Q: The target is an Ssl1-like domain-containing protein from Eumetazoa.

Target sequence: GIPLKRLYDFNRVFEHHGQVRLGMMRHLYVVVDGSRTMEDQDLKPNRLTCTLKLLEYFVEEYFDQNPISQIGIIVTKSKRAEKLTELSGNPRKHIASLKKAVDMTCHGEPSLYNSLSIAMQTLKLVFYIYYL

Starting antibody Fv, with heavy (HC) and light (LC) chains each numbered sequentially: VH: QVQLQESGPGLVQPSQSLSITCTVSGFSLTLALIHWVRQSPGKGLEWLGVIDDDDDKEYNAAFISRLSISKDNSKSQVFFKMNSLQTNDTAIYFCVRAPSGGRELDYWGQGTLVTVSA VL: DVLMTQTPLSLPVSLGDQASISCRSSQTLSLFGGHDYIEWYLQKPGQSPKLLIYKASNRASGVPDRFSGSGSGTDFTLKISRVEAADLGVYYCFQNDADSLTFGGGTKLEIK

Co-folded model of the target and the binder:
Amino acid sequence: GIPLKRLYDFNRVFEHHGQVRLGMMRHLYVVVDGSRTMEDQDLKPNRLTCTLKLLEYFVEEYFDQNPISQIGIIVTKSKRAEKLTELSGNPRKHIASLKKAVDMTCHGEPSLYNSLSIAMQTLKLVFYIYYL
Amino acid sequence: QVQLQESGPGLVQPSQSLSITCTVSGFSLTLALIHWVRQSPGKGLEWLGVIDDDDDKEYNAAFISRLSISKDNSKSQVFFKMNSLQTNDTAIYFCVRAPSGGRELDYWGQGTLVTVSA
Amino acid sequence: DVLMTQTPLSLPVSLGDQASISCRSSQTLSLFGGHDYIEWYLQKPGQSPKLLIYKASNRASGVPDRFSGSGSGTDFTLKISRVEAADLGVYYCFQNDADSLTFGGGTKLEIK
């Protein structure tokens, strides 16, 4: 996964460059790395579980600060990407899916290309992608 | 002006099905979640289920075997169906809005009384 | 299932008094994300419930500042600093988190 500092810097660049009000930046896709290396236990209990728990916190805070917005969650592994959740403003659905996702099997390699392809098929204006 | 209005049958016989239509105005069902809540003398307020902005549904576990929620975004209508009613299902049934991105139940319909009696 | 217990069941007051209503959950609410997702509603006779407080302490639009919510964990309180006739009715707390959607039993605020 990408360190929180790098994720923060990426988000700041997008917000600063666009200078778009929160109501205009309503769509956010988050891409979660579910590849084999996410089984590594240099973060406890492993990288994936740690990432998913941090993402639960992030999702709650994002909606608290951006109540008229939508998040979609994408998982990438085995050189593929799939939506874990659809783009939606239902906070409880995303949190529930992330809690269930701690049981997923890490496998293969990530595909940023396929993750971006899914995100771009849905978004036509302004979006943010967080790679974790 | 945000408004929600329930339309139901009033009287239902035991073992029959209940159908209630919630008609909304002043907002889009694609930017809101619609919850169903009932109120009865014996059990007070009970949360029954929700349909979200993306047509996903969640039901109270006690009702999941007999409850179905659906909607038609273009008609601004949400449909509530509950099977196998018994007398203890007598209640006022509400449709209730939560804004997209939020959780609070910010606008409630007037409610419709459903009486289950032989 | 989480049980939400409200006390008292009935709270007689004189107009102008302060009122305090308690809500306790049977287990620690999901605080993942750092917020207590507790809402308070007022239902006046013959009317639907109306939202007063969300996220434990935030007043909904149009709600006077004499209403305040507080608390954390399992214990939450709604206070009304100067009760007016328009405040009479039944108050409900409601847990609204990822694991539970549960109403309290209600507290009737009424004139002595």
């Amino acid at each position: 996964g990408i360190p929180l500092k790098r994720l923060y810097d990426f988000n700041r660049v997008f917000e600063h460059h666009g200078q778009v009000r929160l109501g205009m930046m309503r769509h956010l896709y988050v891409v979660v790395d579910g590849s084999r290396t996410m089984e590594d236990q240099d973060l406890k209990p492993n990288r994936l579980t740690c990432t998913l728990k941090l993402l639960e916190y992030f999702v709650e805070e994002y909606f608290d600060q951006n109540p008229i917005s939508q998040i979609g969650i994408i998982v990438t592994k085995s050189k593929r990407a799939e939506k874990l959740t659809e783009l939606s403003g239902n906070p409880r659905k995303h949190i529930a899916s992330l809690k269930k996702a701690v049981d997923m099997t890490c496998h293969g390699e990530p595909s940023l290309y396929n993750s971006l392809s899914i995100a771009m098929q849905t978004l036509k204006l302004v979006f943010y992608i967080y790679y974790l | 002006q945000v408004q929600l209005q329930e339309s139901g049958p009033g009287l239902v016989q035991p073992s029959q099905s209940l159908s209630i239509t919630c008609t909304v105005s002043g907002f889009s069902l694609t930017l809101a979640l619609i919850h169903w809540v009932r109120q009865s003398p014996g059990k007070g307020l009970e949360w029954l289920g929700v349909i979200d902005d993306d047509d996903d549904k969640e039901y109270n576990a006690a009702f999941i075997s007999r409850l179905s929620i659906s909607k038609d975004n273009s008609k601004s209508q949400v449909f509530f169906k509950m099977n196998s009613l018994q007398t203890n299902d007598t209640a006022i049934y509400f449709c209730v809005r939560a804004p997209s991105g939020g959780r609070e139940l910010d606008y409630w319909g007037q409610g419709t009384l459903v009486t289950v009696s032989a | 299932d989480v049980l939400m217990t409200q006390t008292p069941l009935s709270l007689p007051v004189s107009l102008g008094d302060q009122a305090s209503i308690s809500c306790r959950s049977s287990q620690t609410l999901s605080l993942f994300g750092g917020h207590d997702y507790i809402e308070w509603y007022l239902q006046k006779p013959g009317q639907s419930p109306k939202l007063l407080i969300y996220k434990a302490s935030n007043r909904a639009s149009g709600v006077p500042d004499r209403f305040s919510g507080s608390g954390s964990g399992t214990d939450f309180t709604l206070k009304i600093s100067r009760v007016e006739a328009a405040d009479l009715g039944v108050y409900y707390c409601f847990q609204n988190d990822a694991d539970s959607l549960t109403f309290g039993g209600g507290t009737k605020l009424e004139i002595k």

A: Every structure and outcome here comes from a computational prediction, and none has been measured.

Q: What does HC G101→M do?

A: This CDR-H3 glycine makes a backbone-to-backbone hydrogen bond with G89, in a target loop. The mutant ranks far worse than the starting design, which remains the template for further replacements. No reliable binding pose emerges. Methionine may be too bulky for a spot where the backbones come so close.

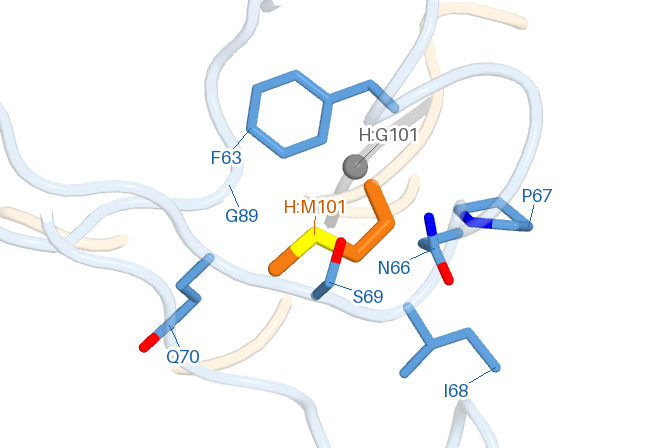
HC G101→M overlaid on the template's pose near target F63, P67 and G89, with the old residue gray, the new one orange and the target's residues blue. Throughout, dashed lines are the polar contacts of just the one model drawn; the text follows the consensus of the predictions, so the two can differ.

Q: And its neighbor, HC S100→K?

A: The serine only brushes target P67 through Q70, along with G89. Lysine underperforms in silico, and the mutant cannot be placed on the target with confidence. A long, charged side chain may fit poorly beside these loops.

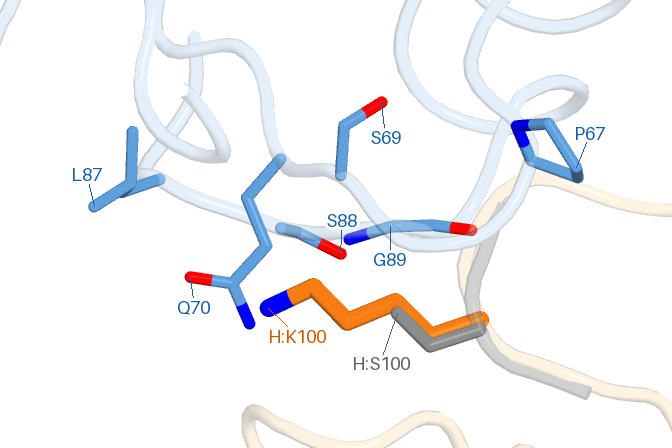
HC S100→K overlaid on the template's pose near target P67, Q70 and G89.

Q: How about HC T30→V?

A: This CDR-H1 threonine grazes target Q70. The mutant ranks about level with the template and is not kept. Valine finds no consistent partner, while HC R103 picks up packing against target R92. The threonine's hydroxyl probably contributes little.

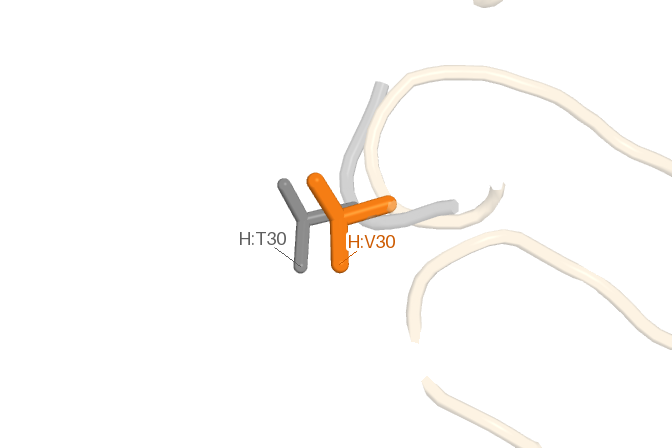
HC T30→V, with no target residue near enough to be shown.

Q: What happens with LC Y37→R?

A: The tyrosine, in CDR-L1, hydrogen-bonds to E60 and D64 on a target helix and rests against E60. Arginine ranks better, so this mutant becomes the template. It forms salt bridges with both acids, which suggests that a positive charge complements this patch better than a neutral hydroxyl does.

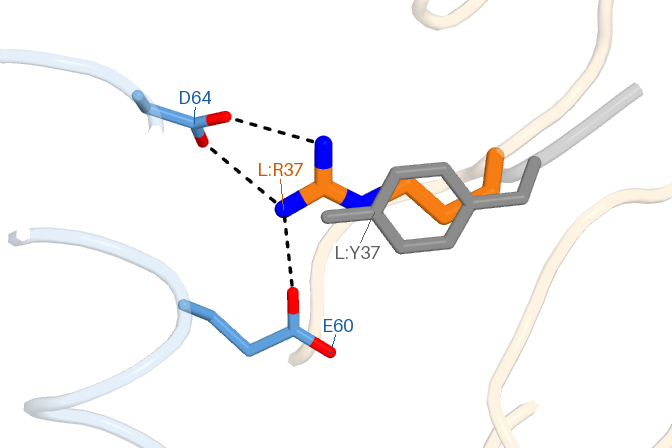
LC Y37→R with target E60 and D64.

Q: On that template, what about HC L31→D?

A: This CDR-H1 leucine lies against target M25. The mutant ranks worse, so leucine stays. Aspartate hardly reaches the methionine, and trading a nonpolar contact for a charge is a likely cost.

There are shifts elsewhere too. HC S100 loses a backbone hydrogen bond that it makes to target I68 in this template, and HC R103 leaves target P91 and sits near the like-charged R92. A backbone hydrogen bond to target R92 also passes from LC D97 to LC D99.

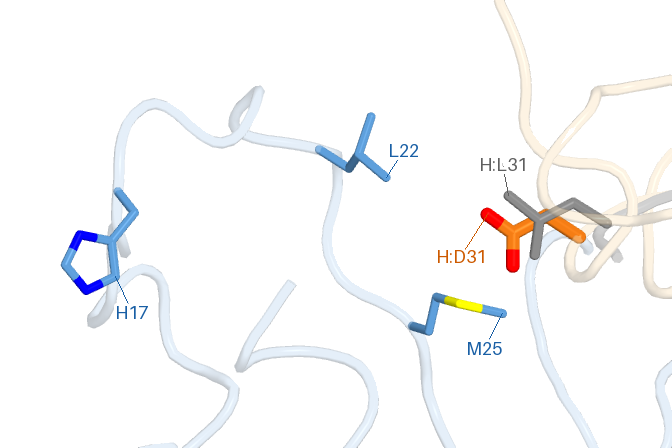
HC L31→D with target H17, L22 and M25.

Q: How does HC D53→Y fare?

A: From CDR-H2, the aspartate hydrogen-bonds to target Q70, S88 and the backbone of G89, and nestles against S88. Tyrosine underperforms badly in silico, with no dependable pose. A large ring probably cannot reproduce the close polar contacts of a short carboxylate.

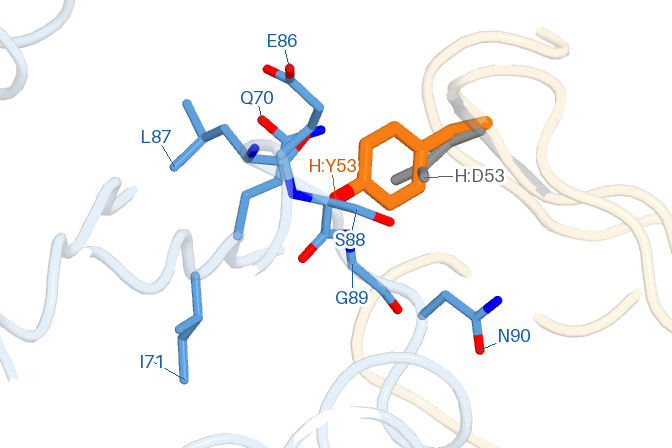
HC D53→Y overlaid on the template's pose near target Q70, S88 and G89.

Q: What about HC G101→E?

A: The template still has glycine here, bonded to the backbone of target G89. This mutant ranks far worse, and its placement is uncertain. Glutamate differs from methionine in charge, so crowding is a more plausible shared explanation.

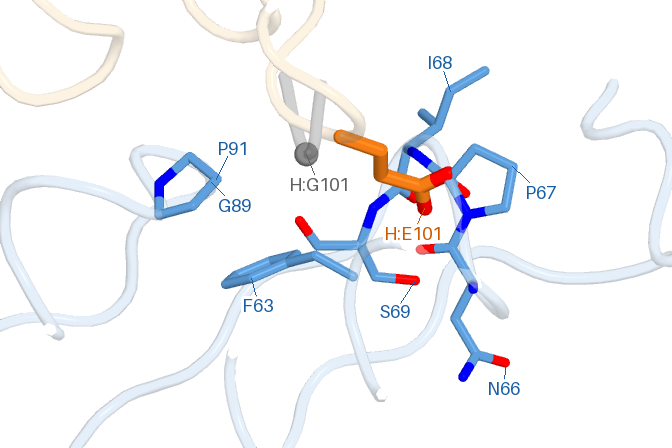
HC G101→E overlaid on the template's pose near target P67, G89 and P91.

Q: And HC D52→F?

A: This CDR-H2 aspartate touches and hydrogen-bonds to target N90, and forms a salt bridge with target K93. With phenylalanine, the design ranks far worse and yields no trustworthy pose. The ring can supply neither polar interaction, and its bulk may add to the problem.

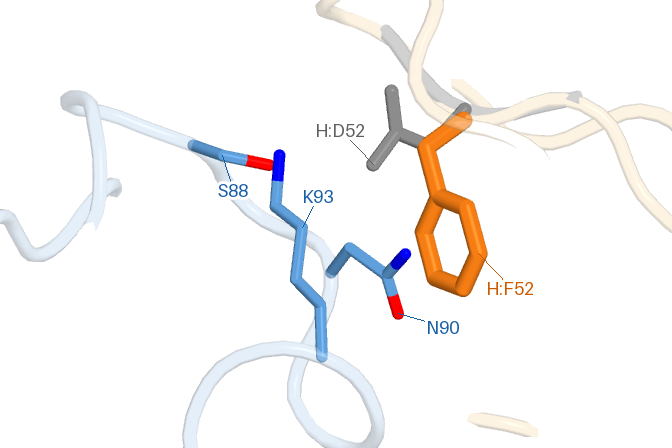
HC D52→F overlaid on the template's pose near target S88, N90 and K93.

Q: What comes of HC G101→S?

A: The contact at stake is again the glycine's backbone bond to target G89. Serine underperforms by a wide margin in silico, also without a reliable pose. Nonpolar, acidic and small polar replacements all fare badly here. There may be no room for a side chain, or the loop may need a backbone shape that only glycine adopts easily.

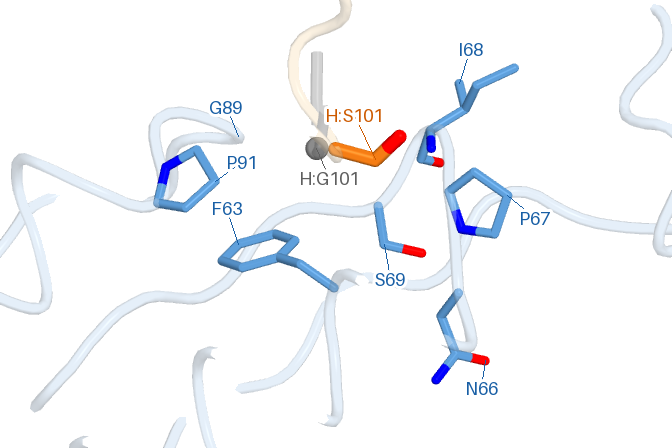
HC G101→S overlaid on the template's pose near target P67, G89 and P91.

Q: How does HC R103→Y compare?

A: This CDR-H3 arginine forms a salt bridge with target E60 and leans on target P91. The mutant ranks worse and is set aside. Tyrosine hydrogen-bonds to E60 and packs against E60, P91 and R92. Elsewhere, LC N96 gains a hydrogen bond to target R92, and HC S100 loses its backbone bond to target I68. The added packing apparently does not make up for the lost charge pair.

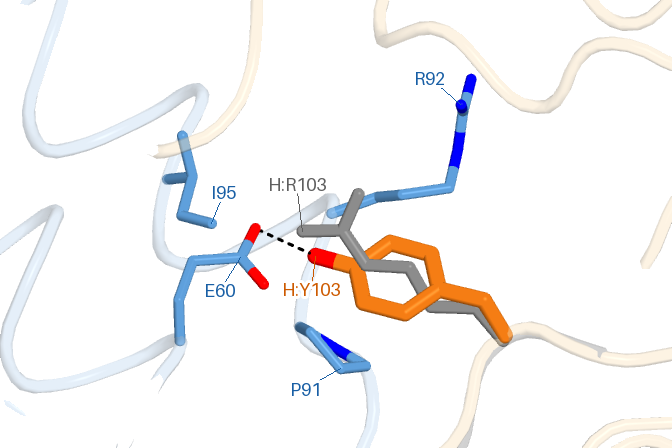
HC R103→Y with target E60, P91, R92 and I95.

Q: What does LC D99→L change?

A: The aspartate, in CDR-L3, makes only glancing contact with target R92. Leucine outperforms it in silico and joins LC R37 in the template. The new side chain settles against A96 and K99 on a target helix, where the alanine's methyl group and the lysine's hydrocarbon stem probably suit a nonpolar partner. HC R103 also shifts its packing from target P91 to R92, and LC H35 comes to rest on target E60.

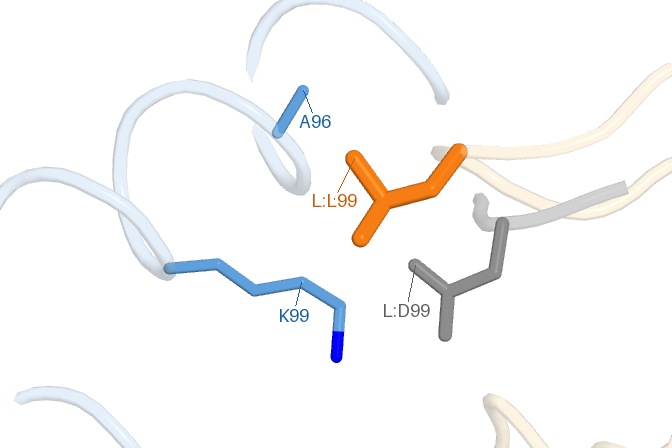
LC D99→L with target A96 and K99.

Q: And HC G102→R?

A: This CDR-H3 glycine lightly touches target G89 and P91. The mutant ranks better and is carried forward as the template. Arginine lies against target P67 with no salt bridge predicted, so the benefit may come from the contact surface of its long side chain. Unlike HC G101, this position seems to have room for one.

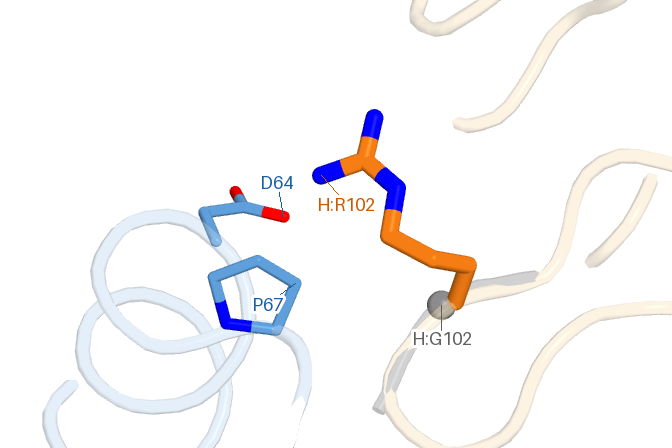
HC G102→R with target D64 and P67.

Q: What about HC R103→F?

A: In the current template, the arginine pairs with target E60 and packs against target R92. Phenylalanine ranks far worse. It contacts target P91, R92 and I95 but gives up E60. Nearby, HC L33 loses its packing against target N90, and HC D53 loses its hold on target S88. New hydrogen bonds run from HC D54 to target S88 and from HC S100 to the backbone of target G89, and HC R102 forms a salt bridge with target D64.

Tyrosine keeps a hydrogen bond to E60 and costs less, which suggests that this polar link matters, although the two mutants come from different templates.

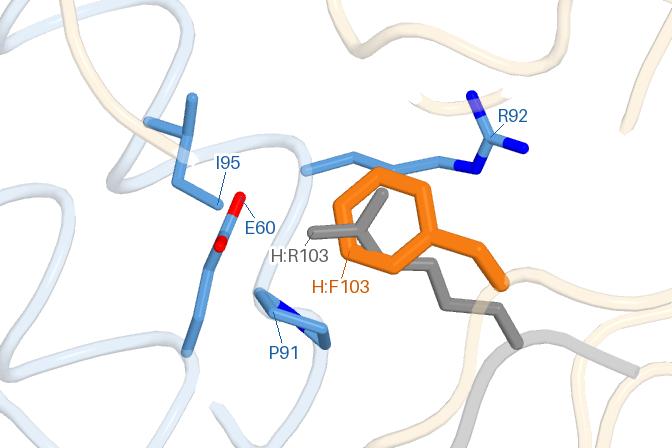
HC R103→F with target E60, P91, R92 and I95.

Q: How does LC L101→M do?

A: This CDR-L3 leucine sits against target R92. The mutant underperforms in silico, leaving the template unchanged. Methionine keeps that contact, while LC F32 moves from target Y57 to K53. These contacts do not clearly explain the drop.

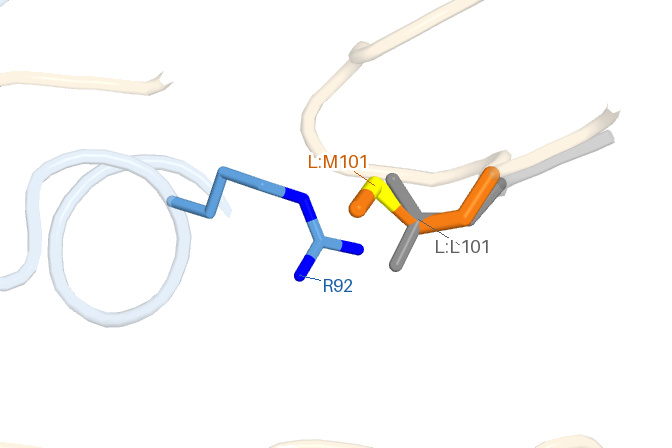
LC L101→M with target R92.

Q: Which design ranks best overall?

A: The one carrying LC Y37→R / LC D99→L / HC G102→R. It ranks far better than the starting design, and its interface is predicted with confidence.

Its sequence: VH: QVQLQESGPGLVQPSQSLSITCTVSGFSLTLALIHWVRQSPGKGLEWLGVIDDDDDKEYNAAFISRLSISKDNSKSQVFFKMNSLQTNDTAIYFCVRAPSGRRELDYWGQGTLVTVSA VL: DVLMTQTPLSLPVSLGDQASISCRSSQTLSLFGGHDRIEWYLQKPGQSPKLLIYKASNRASGVPDRFSGSGSGTDFTLKISRVEAADLGVYYCFQNDALSLTFGGGTKLEIK

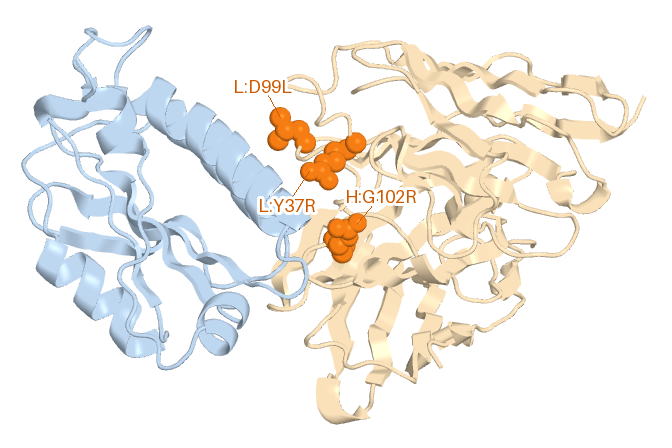
The whole final complex, with the target pale blue, the binder pale orange and the side chains that differ from the start as orange spheres.

Q: What does this target want from a binder?

A: The predictions favor matching charges on two patches. Target E60 and D64 are met by basic side chains at LC 37, LC 55 and HC 103. Target K93 is met by HC D52, D54 and D56, and target R92 by HC E58.

The target loop from S88 to N90 favors compact partners: hydrogen-bonding aspartates at HC 52 and 53, and glycine at HC 101 for a close backbone approach.

Packing fills out the modelled interface. It favors leucine at LC 99 against target A96 and K99, arginine at HC 102 against target P67, and keeping the leucines at HC 31 and LC 101. LC F32 and H35 also lie along the target helix around Y57, though no mutant tests them.

The predictions argue against replacing HC G101, and against aromatic rings in place of the charged residues at HC 52, 53 and 103. They also disfavor lysine at HC 100, aspartate at HC 31 and methionine at LC 101.